# Editing a minibinder against a MarR family regulator

The target was a MarR family winged helix-turn-helix transcriptional regulator.

Target sequence: MEHTELEPSMIRELIDACWKTRRITDLMPSLPPGMRPRHISILDAISIIGAGGPVRIGAVGEFLDVSMPGVTRMVNELTRMGYVSKSVSSTDGRGVNVVLTAKGEKCRSTYTDEYWSRIGRSIGEGISAQDCASTVSTIRELFEAVSKDSDRRNE

Starting binder sequence: MEEKLRRLAELFAELIDEGSYRRVSRLRREPGADRERKRFMREQAVAFAGNEEIRRLVHEIYNELAARGDKRAWDRAAARFVALLEEAKRRLR

Backbone model:
């Protein structure tokens, strides 16, 4: 009986839980002056893509699914604030490379790795890795089911 | 580029969970799924960023594609990655 139809109240509880995920973002720590969440995403993307070397701005934009004008503007803001260093590739002669400064790496670490580690310790024994995987899978299935239903109703 | 995408797909095939793999199979054949294929590739790069070989390959692939400046190259690379991942996963069964 692995495919038992869910009671409406259980579906309502699942939807309510999903709604609260937006509020979790609002509870994250305040960023430094001038910084926005998307700036942190850019620092993190540079770290992930960079592998210790320079990253082209276009790669960052594609990685984050952000338009070239948008990513360029935000990289310029981060450069002005001292989090990112820009250079022109001498071997390529095209495109602009970016790398995190020491300040940028510390900021990235504080608001990603260190923050996630602190949250993980606070959660402690309450959520296992298996619970996490099951939850992600369920939310993905919920999104797909609701999306398919929406498509049918709009026909 | 082909060799790098294949090696990346082989590494992911050994690490990917079944739920994520099932999504890949669905995405392989969808004509309008380019954004979703690219998102999937990014999600795996994030999930396995601790693996040094994966990080190096992601770095090389993303920078090489950015140097081309061709949006269709990104779409083709993500589609190829998804196909190679499915192929690599089948070889492991």
């Amino acid at each position: 009986m692995e495919h038992t139809e869910l009671e409406p109240s259980m579906i309502r509880e699942l939807i309510d839980a999903c709604w609260k995920t937006r509020r979790i973002t609002d509870l994250m720590p305040s960023l430094p002056p001038g910084m926005r969440p998307r700036h942190i995403s850019i620092l993190d993307a540079i770290s992930i893509i960079g592998a210790g070397g320079p990253v082209r701005i276009g790669a960052v934009g594609e990685f984050l699914d952000v338009s070239m004008p948008g990513v360029t503007r935000m990289v310029n803001e981060l450069t002005r604030m001292g989090y990112v260093s820009k250079s022109v590739s001498s071997t390529d002669g095209r495109g602009v490379n970016v790398v995190l400064t020491a300040k940028g790496e510390k900021c990235r670490s504080t608001y990603t790795d260190e923050y996630w580690s602190r949250i993980g310790r606070s959660i402690g024994e309450g959520i296992s890795a298996q619970d996490c995987a099951s939850t992600v899978s369920t939310i993905r299935e919920l999104f797909e089911a609701v999306s398919k239903d929406s498509d049918r109703r709009n026909e | 580029m082909e060799e790098k995408l294949r090696r990346l797909a082989e590494l992911f095939a050994e690490l990917i969970d079944e739920g994520s793999y099932r999504r890949v199979s669905r995405l392989r054949r969808e004509p309008g799924a380019d954004r979703e294929r690219k998102r999937f590739m990014r999600e795996q790069a994030v999930a396995f960023a601790g693996n040094e070989e994966i990080r190096r390959l992601v770095h090389e692939i993303y920078n090489e594609l950015a140097a081309r400046g061709d949006k269709r190259a990104w779409d083709r690379a993500a589609a190829r990655f998804v196909a190679l991942l499915e192929e690599a996963k089948r070889r492991l069964r």

Nothing was measured in a laboratory: every structure and every effect described here was a computed prediction.

## Variant 1: R6E/V46R/A67D

In the starting binder, Arg6 on helix 1 had no steady partner, Val46 on helix 3 lay against target Ile48 and Phe63, and Ala67 on helix 4 met target Arg56. Together the edits were predicted to be very harmful. No reliable bound structure emerged to show which was responsible, and the start remained the incumbent.

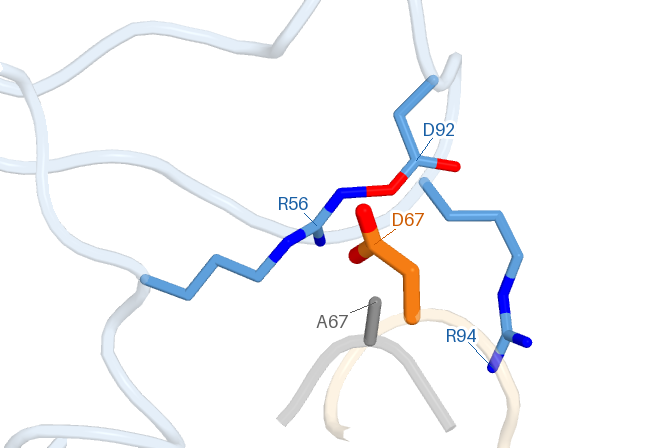
A67D overlaid on the earlier pose near target Arg56, Asp92 and Arg94, with the old side chain gray, the new one orange and target residues blue. The close-ups each come from a single predicted structure, whose polar contacts are dashed; the description keeps to bonds found in a majority of the models.

## Variant 2: R42I/H59F/A66F

Binder Arg42 on helix 3 hydrogen-bonded to the backbone of target Phe63. On helix 4, His59 did likewise with target Ile49 and Gly50, while Ala66 fitted against target Arg56, Gly58 and Ala59. A far weaker binder was expected, with no dependable placement. Lost hydrogen bonds or crowding could have been responsible.

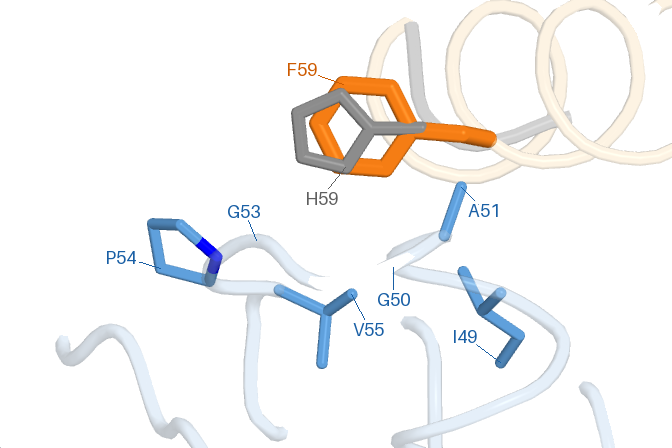
H59F beside target Ile49, Gly50, Ala51 and Pro54.

## Variant 3: V46R

This edit alone replaced the binder valine touching target Ile48 and Phe63. It was predicted to be severely harmful and left the binding geometry uncertain. In this background, a long, charged side chain apparently fitted the nonpolar patch poorly.

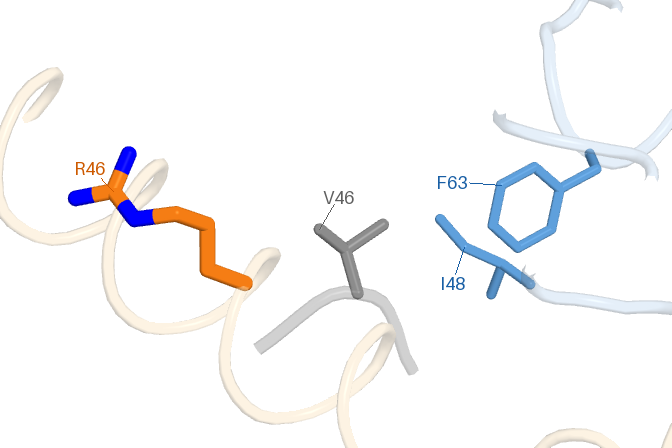
V46R overlaid on the earlier pose beside target Ile48 and Phe63.

## Variant 4: R6E/R35K/N63Q

Binder Arg6 lacked a steady contact, Arg35 on helix 3 grazed target Asp65, and Asn63 on helix 4 hydrogen-bonded to the backbone of target Pro54 and Arg56. The variant was expected to bind much more weakly and could not be placed reliably. Glutamine's extra carbon may have misaligned those bonds, though that edit was never tested alone.

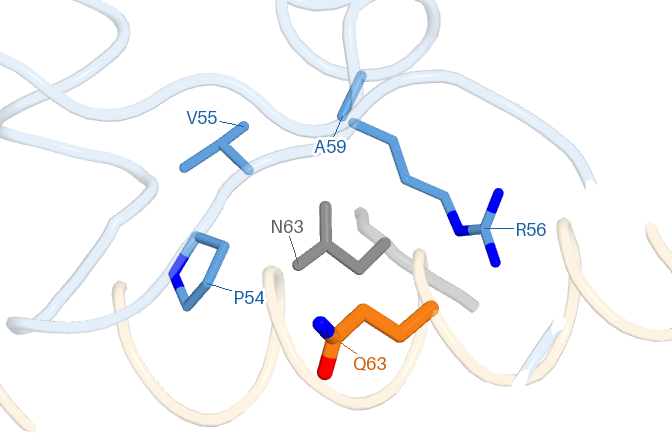
N63Q overlaid on the earlier pose near target Pro54, Val55, Arg56 and Ala59.

## Variant 5: R23M/A45I/A67D

Binder Arg23 on helix 2 pressed against target Arg140, another positive residue. Ala45 on helix 3 scarcely reached target Ile48 and Phe63, and Ala67 touched target Arg56. The combination was predicted to be helpful and became the incumbent.

Met23 brushed target Glu141 and Glu144, Ile45 settled against target Phe63, and Asp67 formed a salt bridge with target Arg56. Relieved repulsion, fuller nonpolar packing and the new charge pair were all plausible contributors.

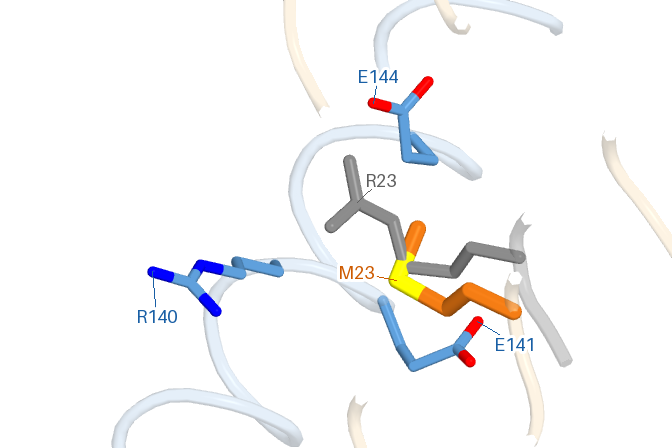
R23M near target Arg140, Glu141 and Glu144.

## Variant 6: E30K/R39Q/R56E

The incumbent's loop residue Glu30 paired with target Lys148, and Arg39 on helix 3 met target Phe143 and Glu144. The binder's own Arg56, on helix 4, grazed target Ala51. The edits were predicted to be harmless but offered no gain and were dropped. Lys30 and Gln39 gave up both salt bridges, suggesting that these were dispensable.

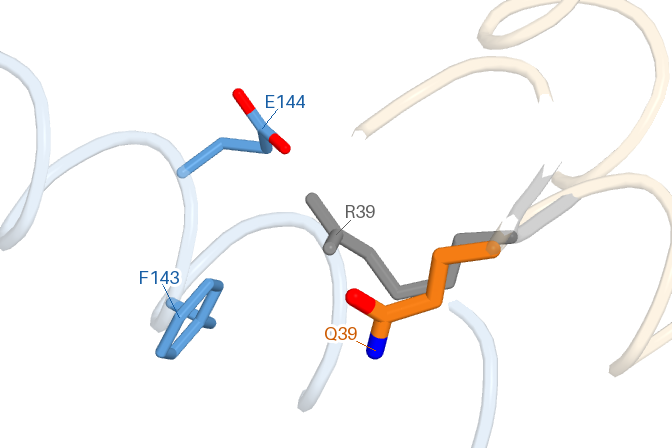
R39Q beside target Phe143 and Glu144.

## Variant 7: H59N

Binder His59 lay along target Ile49, Gly50, Ala51 and Gly53, bonding to the backbone of target Gly50 and Pro54. Predicted binding was about the same, so the incumbent stayed. Asn59 bonded to the backbone of target Ile49 and Pro54, so hydrogen bonding probably mattered more here than the ring.

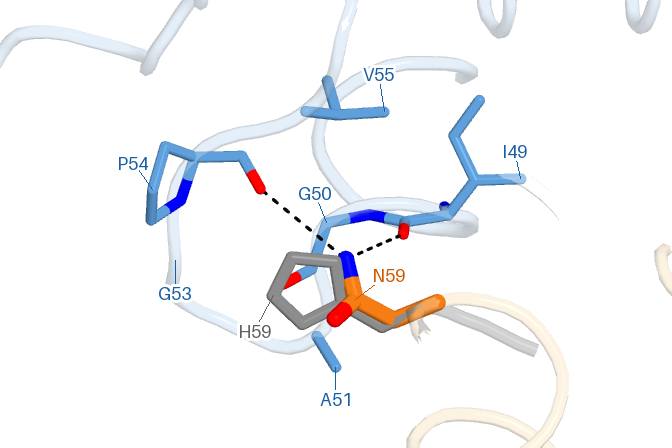
H59N beside target Ile49, Gly50 and Pro54.

## Variant 8: R42V/Q44W/D67Y

Binder Arg42 bonded to target Phe63, Gln44 on helix 3 skimmed target Arg140, and Asp67 paired with target Arg56. Replacing them was predicted to be very harmful. Trp44 gained packing against target Arg140, but Val42 lost the backbone bond and Tyr67 the salt bridge. The added surface seemingly could not repay those polar losses.

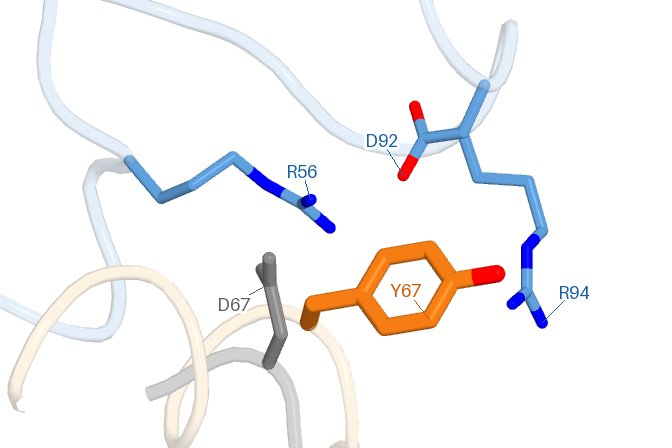
D67Y near target Arg56, Asp92 and Arg94.

## Variant 9: R42I/E43I/R55L

Three charged binder residues became nonpolar. Arg42 had bonded to target Phe63, Glu43 on helix 3 had paired with target Arg140, and Arg55 on helix 4 had bonded to the backbone of target Ser47. The result was expected to be a far weaker binder. No trustworthy complex emerged, perhaps because none of the new side chains could make those polar links.

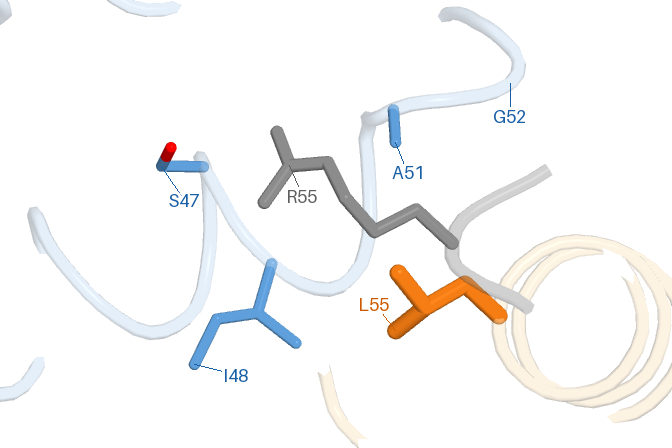
R55L beside target Ser47, Ile48, Ala51 and Gly52.

## Variant 10: R39P/R42F/D67G

Binder Arg39 and Asp67 formed salt bridges with target Glu144 and Arg56, respectively, while Arg42 held target Phe63. These edits were predicted to do great harm, and the binder's position became uncertain. Proline and glycine may have destabilized helices 3 and 4, compounding the loss of polar side chains.

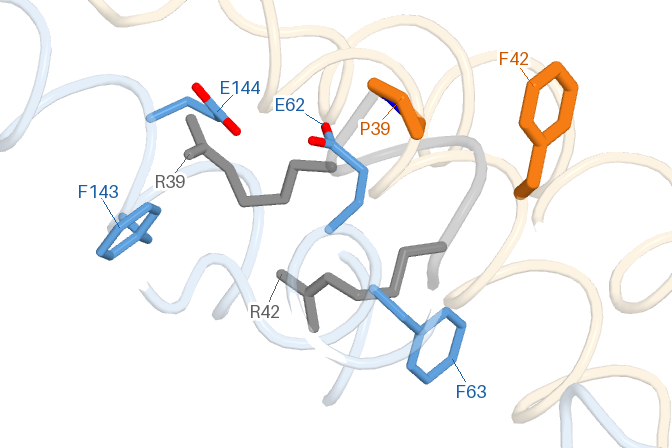
R39P/R42F overlaid on the earlier pose near target Glu62, Phe63, Phe143 and Glu144.

## Variant 11: V58W

Val58 on binder helix 4 rested against target Ile49. With tryptophan there, much weaker binding was expected. Trp58 made no lasting target contact, suggesting that its large ring could not use the space valine occupied.

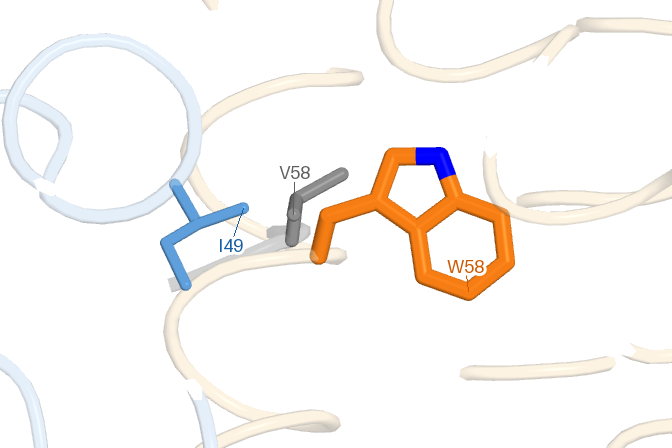
V58W beside target Ile49.

## Variant 12: V46R

The edit was now made in the incumbent carrying R23M/A45I/A67D, where Val46 leaned on target Phe63. It was predicted to be helpful, and this variant became the incumbent.

Arg46 kept that packing. Binder Arg42 exchanged its backbone bond for a salt bridge with target Glu62 and contact with target Asp65, while binder Arg35 paired with target Asp151. The reversal from variant 3 implied that the earlier edits, possibly neighboring Ile45, had changed how arginine fitted.

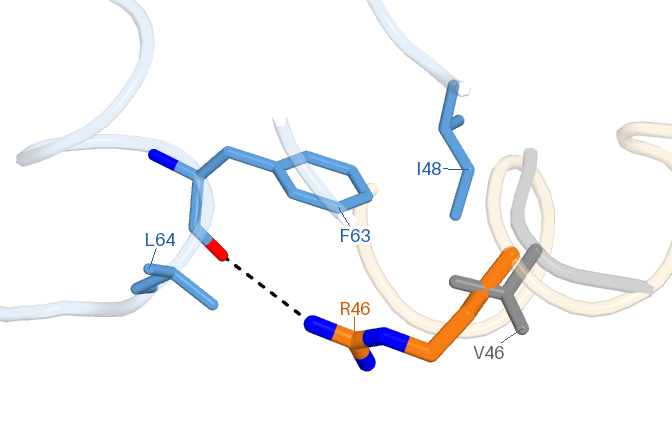
V46R beside target Ile48, Phe63 and Leu64.

## Variant 13: Q44Y/R46V/A66F

Binder Gln44 grazed target Arg140, Arg46 lay on target Phe63, and Ala66 touched target Arg56 and Ala59. The trio was predicted to be very harmful. Tyr44 gained a hydrogen bond to target Arg140 and Phe66 reached target Gly58, but the salt bridges acquired with Arg46 disappeared. The reversion probably explained part of the loss, and the rings may have added to it.

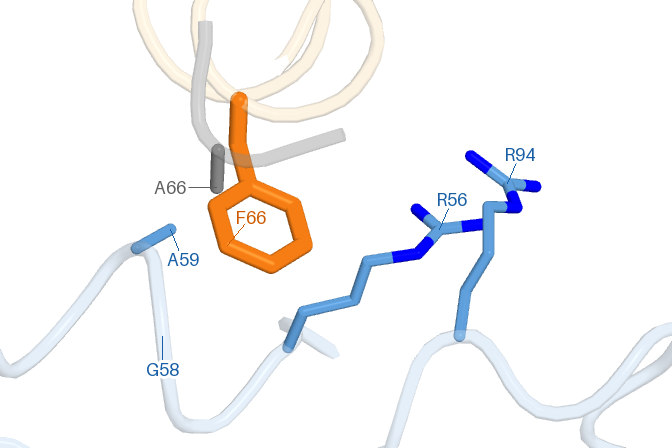
A66F near target Arg56, Gly58, Ala59 and Arg94.

## Variant 14: D17W/G19Y/E36Y

Binder Asp17, in a loop, and Gly19, on helix 2, just reached target Ala133 and Ser137, respectively. Glu36 on helix 3 sat near the like charges of target Glu144 and Asp151. A weaker binder was expected. All three rings made contact, with Tyr36 hydrogen-bonding to target Ser147 and Asp151, and binder Arg26 replaced Arg39 in pairing with target Glu144. These contacts did not explain the decline.

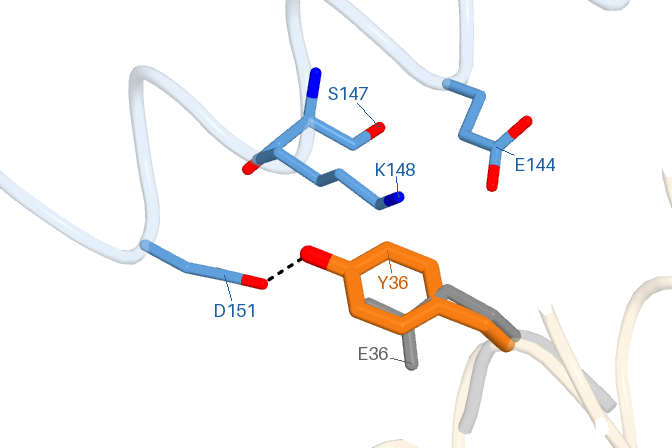
E36Y near target Glu144, Ser147, Lys148 and Asp151.

## Variant 15: E30F/E43P/R46W

Binder Glu30 and Glu43 paired with target Lys148 and Arg140, respectively, and Arg46 met target Phe63. The changes were predicted to be severely harmful, yielding no reliable complex. Proline may have distorted helix 3 while removing a salt bridge, although the aromatic edits could also have contributed.

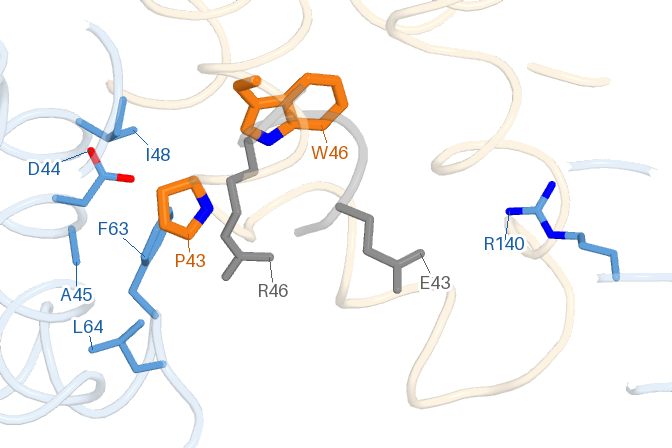
E43P/R46W near target Ile48, Phe63 and Arg140.

## Variant 16: R46A/A49E/R55N

Binder Arg46 touched target Phe63, loop residue Ala49 touched target Ile48, and Arg55 bonded to target Ser47. This variant was expected to be much the weaker binder, and its placement was unresolved. Possible causes included the two shortened side chains and a new charge beside nonpolar target Ile48.

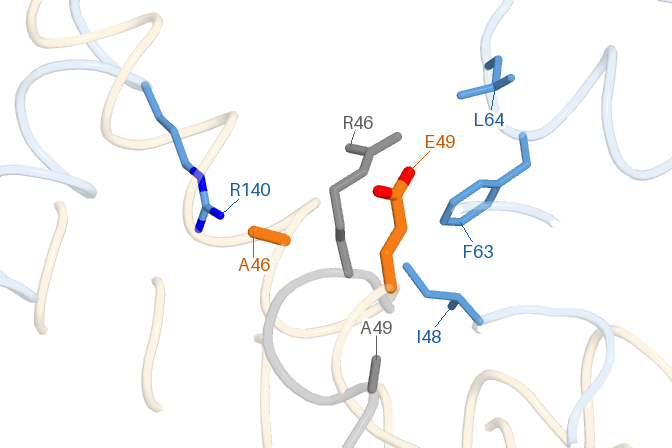
R46A/A49E overlaid on the earlier pose near target Ile48, Phe63, Leu64 and Arg140.

## Variant 17: E30Q/R39E/R56P

Binder Glu30 and Arg39 paired with target Lys148 and Glu144, respectively, while binder Arg56 brushed target Ala51. The edits were predicted to be harmless, with no clear benefit, so the incumbent stayed. Gln30 and Glu39 had no steady partners, again suggesting dispensable bridges, although new hydrogen bonds, including binder Ser20 to target Arg140, may have compensated.

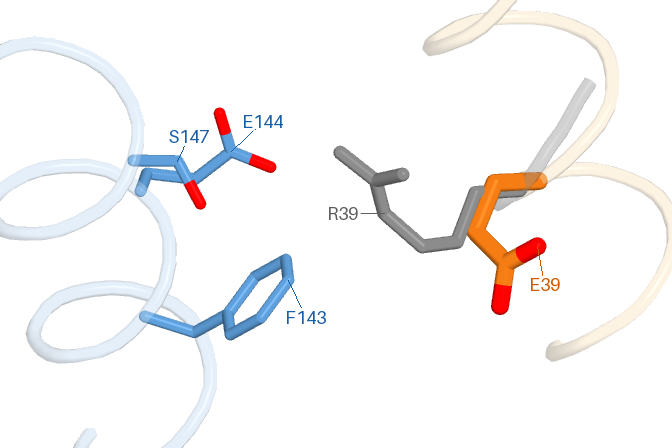
R39E beside target Phe143, Glu144 and Ser147.

## What the target wanted from a binder

The best design was variant 12, carrying R23M/A45I/V46R/A67D, and it was expected to be a far stronger binder than the start.

Final binder sequence: MEEKLRRLAELFAELIDEGSYRMVSRLRREPGADRERKRFMREQIRAFAGNEEIRRLVHEIYNELADRGDKRAWDRAAARFVALLEEAKRRLR

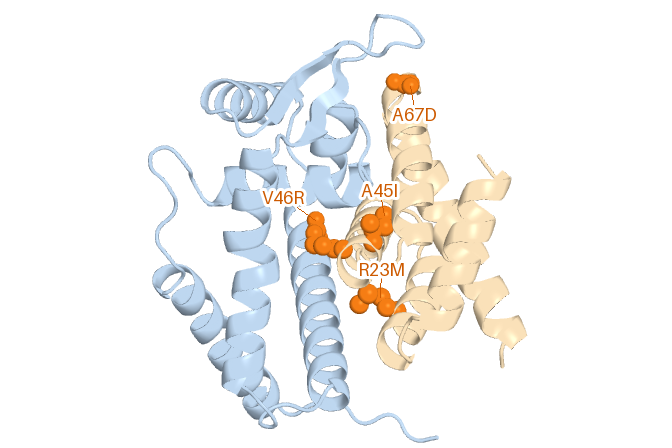
The final complex, with the target pale blue, the binder pale orange and side chains that differ from the start as orange spheres.

The predictions favored an interface carried by binder helices 3 and 4. Ile45, Arg46 and Tyr62 covered target Phe63, while compact Ala49 and Val58 met target Ile48 and Ile49. The target backbone around Pro54 suited hydrogen-bonding side chains: histidine or asparagine at binder position 59, and asparagine at 63.

Around this core, the favored design matched charges, pairing binder Arg42 with target Glu62 and Asp65, Glu43 with target Arg140, and Asp67 with target Arg56. It also placed neutral Met23 beside target Arg140. These positions were only edited in groups, so their separate worth remained uncertain. The salt bridges from binder positions 30 and 39 appeared optional.

The predictions disfavored tryptophan at binder position 58, along with combinations that removed Arg42, Glu43 or Arg55, enlarged Ala66 or put proline in helix 3. Extra aromatic contact did not ensure a gain, and arginine at 46 was favored only with R23M/A45I/A67D already in place.